# Mutating a minibinder against a Bacillaceae DUF3501 protein

The target was a DUF3501 domain-containing protein from Bacillaceae: MSKLTKSDLIPYEKYKMLQDKFLKEIIAVKKVRRVKISDLMTGLFESKLTVLYQIQEMIRIEQITDETYLNELLNVYNDLLPETNELSMTLFIEVHNQEELRRFNKNIIGIEKYVELQFDDQVVTSYEPKDDANEDKEEKYTQSIHYLHFPFTDIQKSAFLNTNNVILKVNHPNYKAETKLSFELIDELKKQLAKQG

The starting design was a helical minibinder of 91 residues: SKNKKYRPFFDDIRKAAEIDPDVAMDIFSEFTHMLQKLGRSERRYAELMEYLEELLASGGKKDREFLTNLVNPAVSLEIDEEWLKKIQKKM

Structure prediction before any mutation:
């Protein structure tokens, strides 16, 4: 998927007029793309539109006029977009007590490598682009939001485009959960994967 | 905060929650996490805490319902734990 650039942004004066309509549109899009994996985890499959919405809202609320800040924003948000033959999904960890959240996040270190799309005889395993600033740190806790990528081989892409049954599975040694993707979501992801490939 | 920079965002989340509360909280979490990732979260936490207190004090049924929805994702923001427990106890 091509990166977002300044030319993709709706100019501020025009965006202000569209913002209410865009919010309603994005709620509908996210409703299809949202997957409750378990009581503790939700996934949201990203598209260019869902990432663009986040950028436009950040610019509006932060009142960004500075080019350095705008470039930083674009760089960070472009990491949410899938590469060629990928899908991307934001993973939310939804533990509603701070002490329990810290314990859970300690227990699921490495979770970014243990989320899978399963269909037919294929398993597509997640990764998260590394943050260079954190290389020396630590494995004391994992983050509560992860920006996951699912890289497909040519065989896996072909199989995905022909299936109607996809399981999203968390397969961490210390935490297991799975759910079936809706037909509407599978159809959306097929269109997206076929187009960026 | 007297500037109330993030009130338009909180108002939009409230509108979104009337349509789909689960998606609204995803939008809230996406925005607040990205501010943290960009190293610009401090002002937002102060304004969020003020906003939650206003919802608690209002006594309106819709305000209390929205407060309940916001408290859960607020847990992940490393807001003052003692303050958050105090708010939760009064709900």
């Amino acid at each position: 998927m091509s990166k977002l650039t300044k030319s993709d942004l709706i100019p501020y004066e025009k965006y202000k007029m569209l913002q209410d309509k865009f919010l309603k549109e994005i709620i509908a899009v996210k409703k299809v793309r949202r997957v409750k994996i378990s009581d503790l985890m939700t996934g949201l499959f990203e598209s260019k539109l869902t990432v663009l919405y986040q950028i436009q809202e950040m610019i509006r609320i932060e009142q960004i006029t500075d080019e350095t800040y705008l470039n930083e924003l674009l760089n960070v948000y472009n990491d949410l977009l899938p590469e060629t033959n990928e899908l991307s999904m934001t993973l939310f960890i939804e533990v509603h007590n701070q002490e329990e959240l810290r314990r859970f996040n300690k227990n699921i270190i490495g979770i970014e490598k243990y989320v899978e799309l399963q269909f037919d005889d294929q398993v597509v395993t997640s990764y998260e682009p590394k943050d260079d600033a954190n290389e020396d740190k630590e494995e004391k806790y994992t983050q509560s939001i992860h920006y996951l990528h699912f890289p497909f081989t040519d065989i896996q892409k072909s199989a995905f485009l022909n299936t109607n049954n996809v399981i999203l599975k968390v397969n961490h040694p210390n935490y297991k959960a799975e759910t079936k993707l809706s037909f509407e979501l599978i159809d959306e992801l097929k269109k997206q994967l076929a187009k960026q490939g | 905060s007297k500037n109330k920079k993030y009130r338009p965002f909180f108002d939009d989340i409230r509108k979104a929650a009337e349509i789909d509360p689960d998606v609204a909280m995803d939008i809230f979490s996406e925005f607040t996490h990205m501010l943290q990732k960009l190293g610009r979260s401090e002002r937002r936490y102060a304004e969020l805490m003020e906003y939650l207190e206003e919802l608690l004090a209002s006594g309106g049924k819709k305000d209390r319902e929205f407060l309940t929805n916001l408290v859960n994702p607020a847990v992940s923001l490393e807001i003052d734990e003692e303050w958050l427990k105090k708010i939760q106890k009064k709900m």

The site spanned several target helices and neighbouring strands and loops. Binder helix 2 ran across it, meeting the target's basic Lys30 and Arg34, aromatic Phe92 and Tyr147, and hydrophobic Met58, Ile61 and Val76. Binder helix 1 lay against target Ile27 and Ile61, while helix 4 and the following loop reached target His96 and Gln98. All structures described here, and all gains, losses and ties in binding, were computed rather than measured.

## Gly60→Asp and Gln88→Lys

The candidate carrying Gly60→Asp and Gln88→Lys was predicted to associate about as readily as the starting design, which remained the baseline. Binder position 60, in a loop, made no steady contact either way, and in helix 5 the lysine lost a glancing touch on target His96. Elsewhere, binder Arg40 lost its salt bridge to target Glu72, while binder Arg44 gained one to target Glu62.

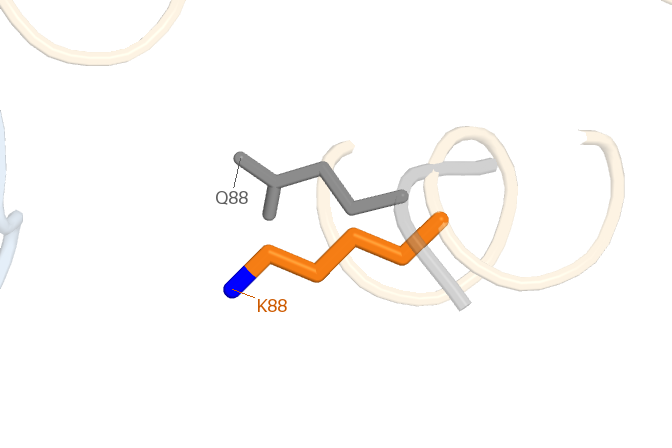
Gln88→Lys is shown with the old binder overlaid on the new pose, old side chain gray and new orange; target residues, otherwise blue, are too distant to appear. The close-ups each come from a single predicted structure, whose polar contacts are dashed; only those that persist from model to model count as bonds in the text.

## Val23→Tyr

Taken on its own, Val23→Tyr appeared neutral for predicted binding and was not kept. In helix 2, valine had rested against target Ile27, Lys30 and Lys31. Tyrosine held the first two, reached Arg34 and hydrogen-bonded to the Lys31 backbone. Binder Ala16 and Ile27 lost packing nearby, which may have offset those additions.

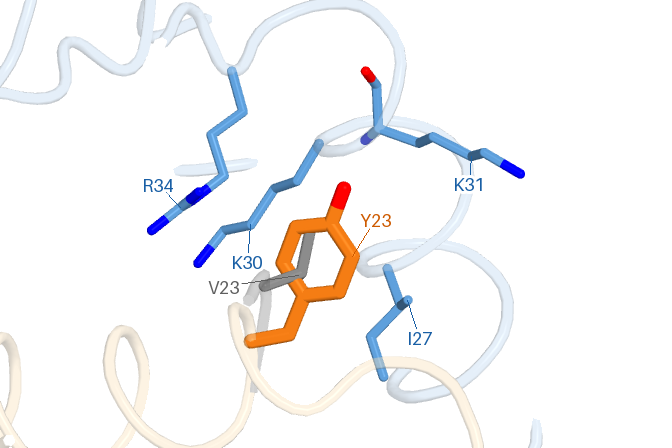
Val23→Tyr is shown with target Ile27, Lys30, Lys31 and Arg34.

## Arg40→Tyr and Ser76→Asn

Next came Arg40→Tyr with Ser76→Asn, which worsened predicted binding. In helix 3, tyrosine preserved the arginine's packing on target Tyr69 but could not replace its salt bridge to Glu72. In helix 4, asparagine lost the serine's faint contacts with target Leu101 and Ser144. Either mutation could have been responsible.

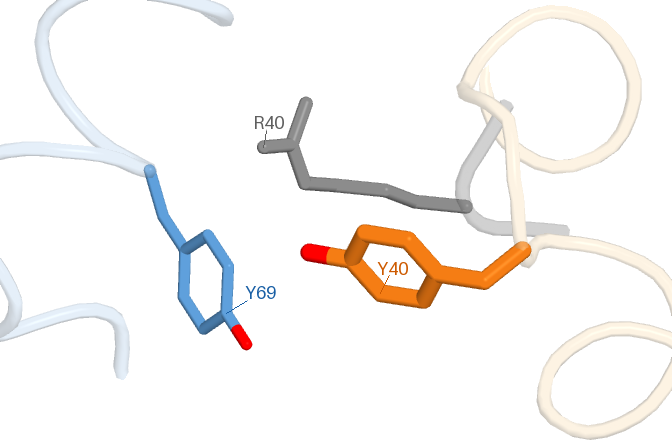
Arg40→Tyr is shown beside target Tyr69, with the old binder overlaid on the new pose.

## Phe31→Val and Val75→Leu

Phe31→Val with Val75→Leu was a predicted regression from the baseline. The helix 2 phenylalanine had spanned target Met58 and Ile61, whereas valine reached only Ile61. In helix 4, leucine retained contact with target His96 and a backbone hydrogen bond to Gln98, but stopped packing against Asn97 and Gln98. Both patches thinned, so the cost could not be assigned to one.

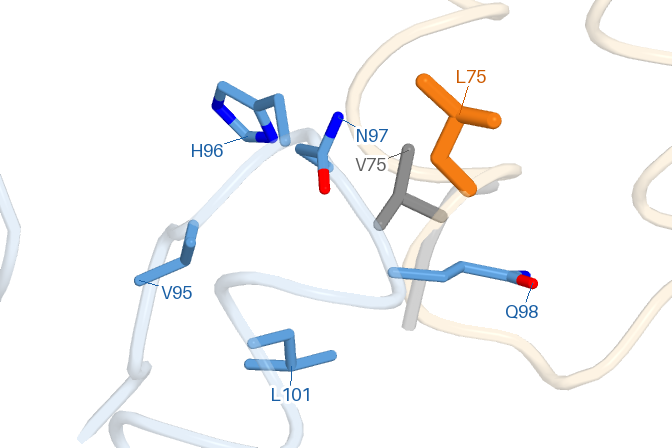
Val75→Leu is shown with target Val95, His96, Asn97, Gln98 and Leu101.

## Lys15→Met

The Lys15→Met candidate was expected to associate about as readily as the baseline, which stayed in place. The helix 1 lysine had formed a salt bridge with target Asp20, while methionine only grazed Asp20 and Leu23. That bridge probably contributed little, as is common when water competes for the charges.

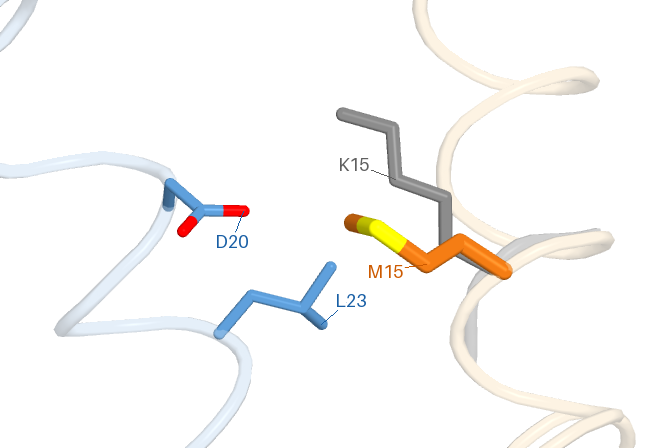
Lys15→Met is shown with target Asp20 and Leu23.

## Glu81→Lys

By itself, Glu81→Lys appeared to leave modelled binding unchanged and was not retained. The loop glutamate had leaned on target Gln98 and paired with Arg102. Lysine gave up both contacts and put a positive charge near that arginine. Tolerance of a charge reversal suggested that little depended on this position.

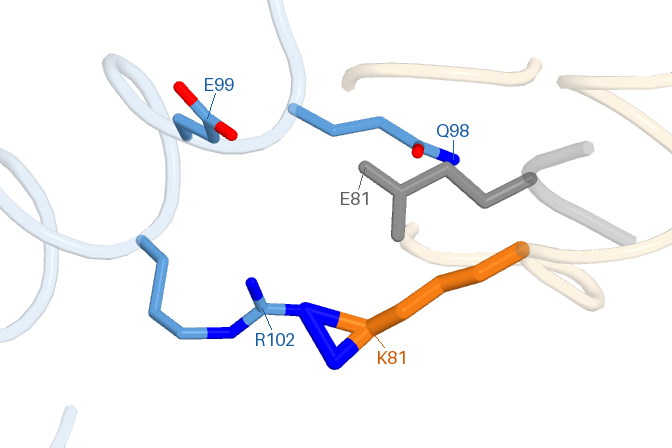
Glu81→Lys is shown with target Gln98, Glu99 and Arg102.

## Lys37→Ile and Ile79→Val

The next pair was Lys37→Ile and Ile79→Val, which left predicted binding much as it was and did not replace the baseline. In helix 2, position 37 traded contact with target Val76 and a salt bridge to Asp131 for packing on Tyr147. Loop position 79 lost its backbone hydrogen bond to target Gln98. These effects were presumably small or offsetting.

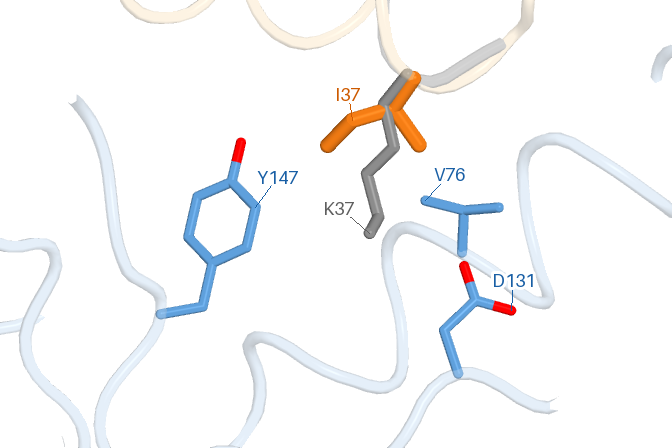
Lys37→Ile is shown with target Val76, Asp131 and Tyr147.

## Ala16→Ser

Ala16→Ser brought no clear change in computed binding and was set aside. Both small side chains sat against target Ile27 from helix 1, so there was apparently room for a hydroxyl but no benefit from it.

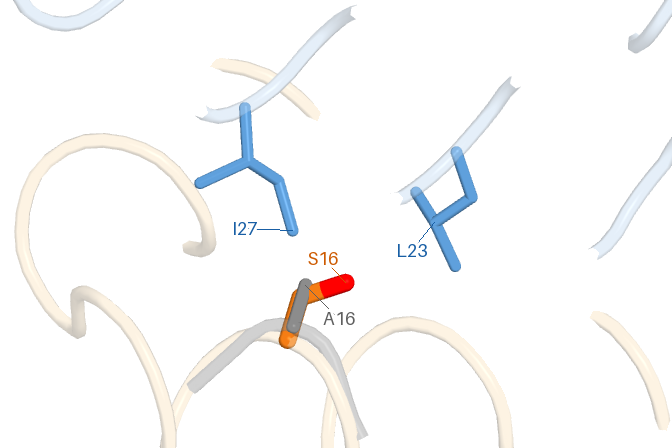
Ala16→Ser is shown with target Leu23 and Ile27.

## Glu30→Arg and Leu38→Ala

With Glu30→Arg and Leu38→Ala, both in helix 2, the binder was predicted to associate less readily than the baseline. Glutamate had paired with target Lys30 while lying near the like-charged Glu46. Arginine paired with Glu46 instead and hydrogen-bonded to target Thr90, but left Lys30 and Phe92.

Alanine kept target Val76, lost Glu72 and made a backbone hydrogen bond to Tyr69. Binder Asp26 also lost its bridge to target Arg34, and binder Met34 came off target Met58. Disruption along the helix may have outweighed the new bonds, though neither mutation was tested alone.

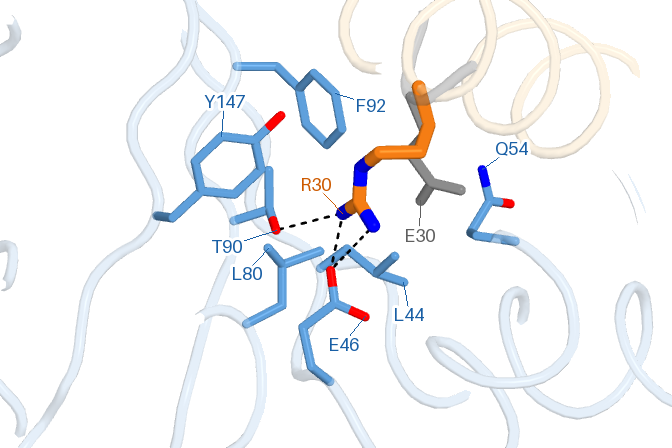
Glu30→Arg is shown with target residues including Glu46, Gln54, Thr90 and Phe92.

## Arg40→Met

On its own, Arg40→Met appeared to disfavor binding in the model. Methionine kept target Tyr69 and added packing on Met58 and Glu62, but the Glu72 salt bridge was gone. Binder Leu38 also shifted from target Glu72 to Met58 and Leu73. Extra packing seemed a poor substitute for the arginine.

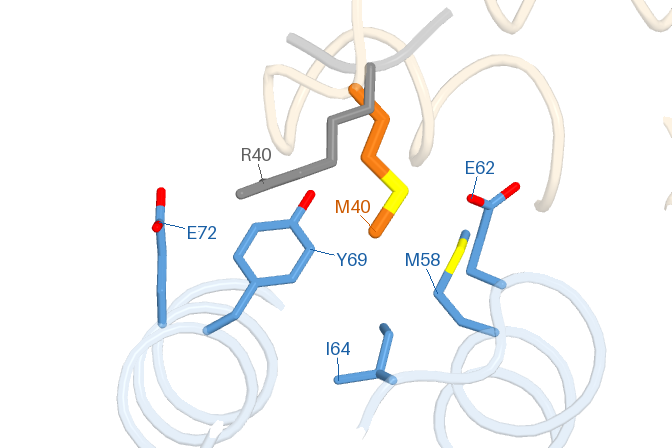
Arg40→Met is shown with target Met58, Glu62, Ile64, Tyr69 and Glu72.

## Arg40→Leu

Then came Arg40→Leu, which weakened predicted binding. Leucine lay against target Tyr69 with no charge to offer Glu72, and binder Leu38 shifted as before. Covering the tyrosine was apparently only part of what arginine contributed.

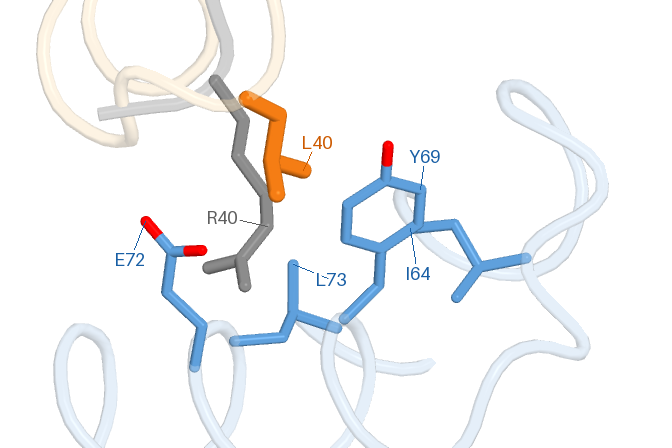
Arg40→Leu is shown with target Ile64, Tyr69, Glu72 and Leu73, with the old binder overlaid on the new pose.

## Arg40→Val

Arg40→Val was a computed step down from the baseline. Again the contact with target Tyr69 survived and the Glu72 bridge did not, and here binder Asn72 and Val75 also left target His96. Every uncharged replacement had fared worse, suggesting a preference for positive charge at position 40. The bridge alone could not fully explain this, because the first candidate had kept the arginine and lost the bridge without penalty.

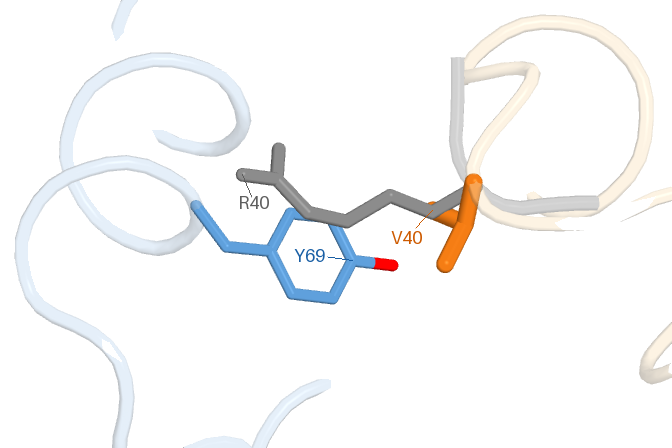
Arg40→Val is shown beside target Tyr69, with the old binder overlaid on the new pose.

## Glu78→His

The Glu78→His candidate was modelled as associating about as readily as the baseline and was not adopted. In the loop after helix 4, glutamate had merely brushed target Gln98. Histidine settled against target Leu101 and Tyr141, binder Ser76 gained a backbone hydrogen bond to target Ser144, and binder Leu77 reached target Ile145. These added contacts did not explain the flat result.

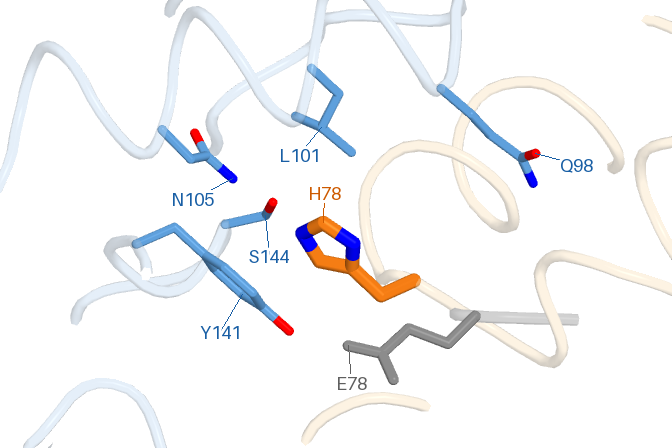
Glu78→His is shown with target Gln98, Leu101, Asn105, Tyr141 and Ser144.

## Glu78→Gln

Taken alone, Glu78→Gln appeared to favor predicted binding, and this candidate became the baseline. Glutamine exchanged the marginal contact with target Gln98 for packing on Leu101. Binder Ser76 hydrogen-bonded to the backbone of target Val95, and binder Asp26 and Ile27 gained packing on target Arg34 and Tyr53, respectively.

Histidine had also removed the negative charge and reached Leu101, so neither change seemed sufficient. Glutamine's flexible chain and neutral amide, which can both donate and accept hydrogen bonds, may have fitted better.

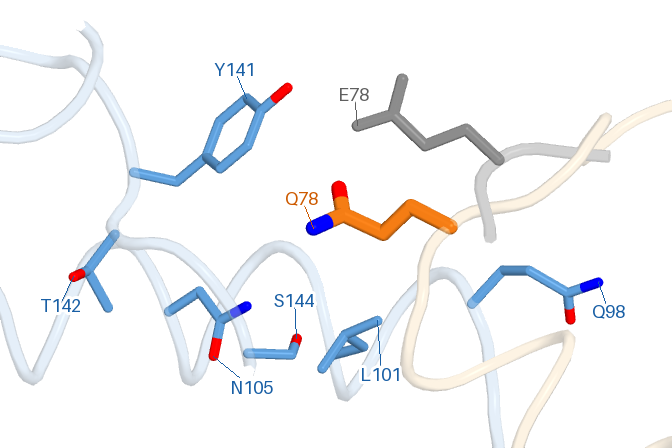
Glu78→Gln is shown with target Gln98, Leu101, Asn105, Tyr141, Thr142 and Ser144.

## His33→Phe and Pro73→Asn

Next were His33→Phe and Pro73→Asn, which together improved predicted binding and joined Gln78 in the baseline. In helix 2, histidine had rested on target Ile145 and Tyr147. Phenylalanine kept both and added Gln143, and its more hydrophobic ring plausibly suited that strand surface.

Position 73 had no steady target contact before or after, but removing a proline could have eased the geometry of helix 4. The gain therefore belonged to the pair, and it came despite binder Leu38 leaving target Val76 and binder Lys85 leaving target Gln98.

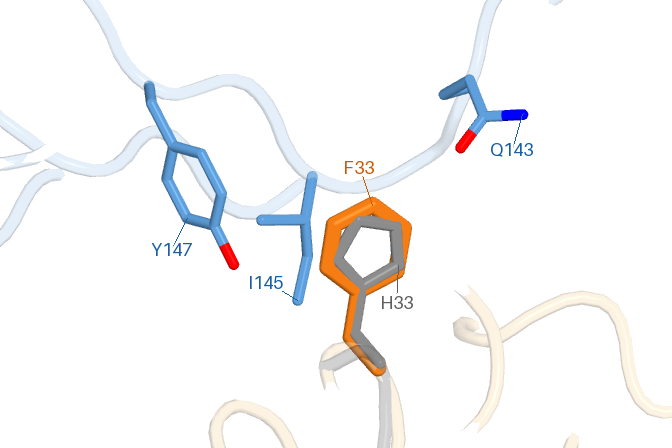
His33→Phe is shown with target Gln143, Ile145 and Tyr147.

## Lys15→Ile

Lys15→Ile amounted to no predicted change from the new baseline and was not carried forward. Isoleucine lost the salt bridge to target Asp20 and found no lasting contact of its own. As with methionine, this suggested that the helix 1 charge pair was dispensable.

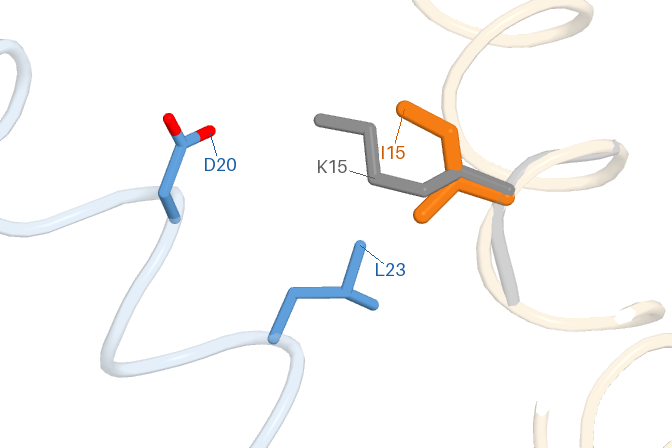
Lys15→Ile is shown with target Asp20 and Leu23.

## Gln78→Leu

The Gln78→Leu candidate was predicted to associate less readily than the baseline. In that baseline, glutamine both lay against target Leu101 and hydrogen-bonded to the backbone of Thr142. Leucine's side chain could form no such bond and only skimmed target Gln98 and Leu101. Binder Gln88 also lost a hydrogen bond to target Gln98. The amide had probably helped seat the loop in a way that hydrophobicity alone could not.

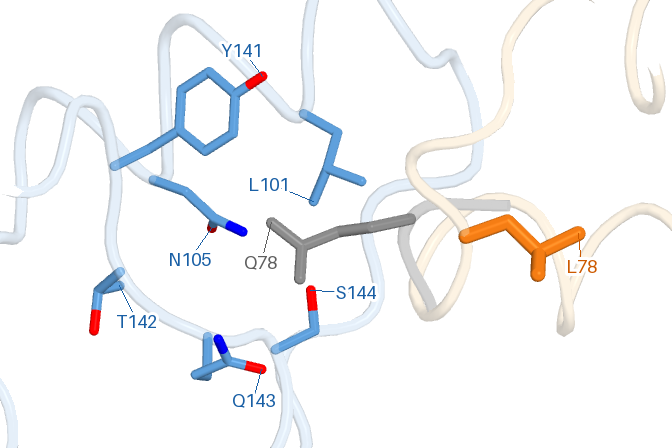
Gln78→Leu is shown with target Leu101, Asn105, Tyr141, Thr142, Gln143 and Ser144.

## The final design: Glu78→Gln, His33→Phe and Pro73→Asn

The best design carried Glu78→Gln, His33→Phe and Pro73→Asn: SKNKKYRPFFDDIRKAAEIDPDVAMDIFSEFTFMLQKLGRSERRYAELMEYLEELLASGGKKDREFLTNLVNNAVSLQIDEEWLKKIQKKM

It was predicted to bind far better than the starting design, and its interface was modelled with confidence.

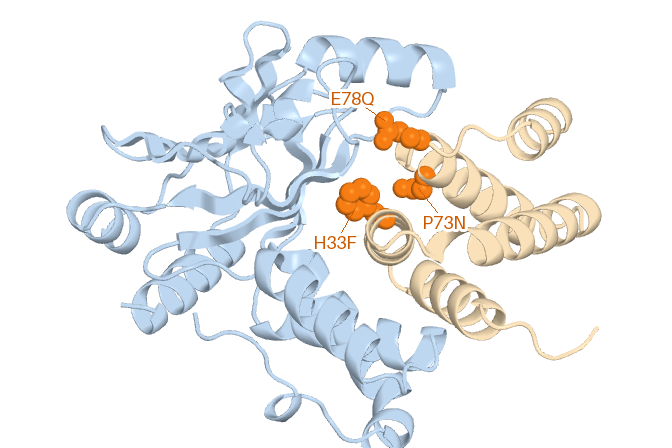
The final complex is shown with the target pale blue, the binder pale orange and the side chains changed by His33→Phe, Pro73→Asn and Glu78→Gln as orange spheres.

## What the predictions favored

The predictions favored a hydrophobic face on binder helix 2, with Phe31, Met34 and Leu35 around target Met58, and Phe33 on target Ile145 and Tyr147. Phe33 was tested only alongside Asn73, so the two are best carried together. Earlier in that helix, acidic Asp22, Asp26 and Glu30 complemented target Arg34 and Lys30.

The clearest individual preferences flanked this core. Binder position 40 did best as arginine, beside target Tyr69 and Glu72. Position 78 did best as glutamine, able to touch target Leu101 and hydrogen-bond to the Thr142 backbone. Binder positions 15, 16, 23 and 81 tolerated the replacements tried without gaining from them.

The predictions argued against hydrophobic or aromatic replacements for Arg40 and against leucine at position 78. They also disfavored Phe31→Val with Val75→Leu and Glu30→Arg with Leu38→Ala, pairs that each shrank a hydrophobic side chain on helix 2, although those losses could not be traced to a single mutation.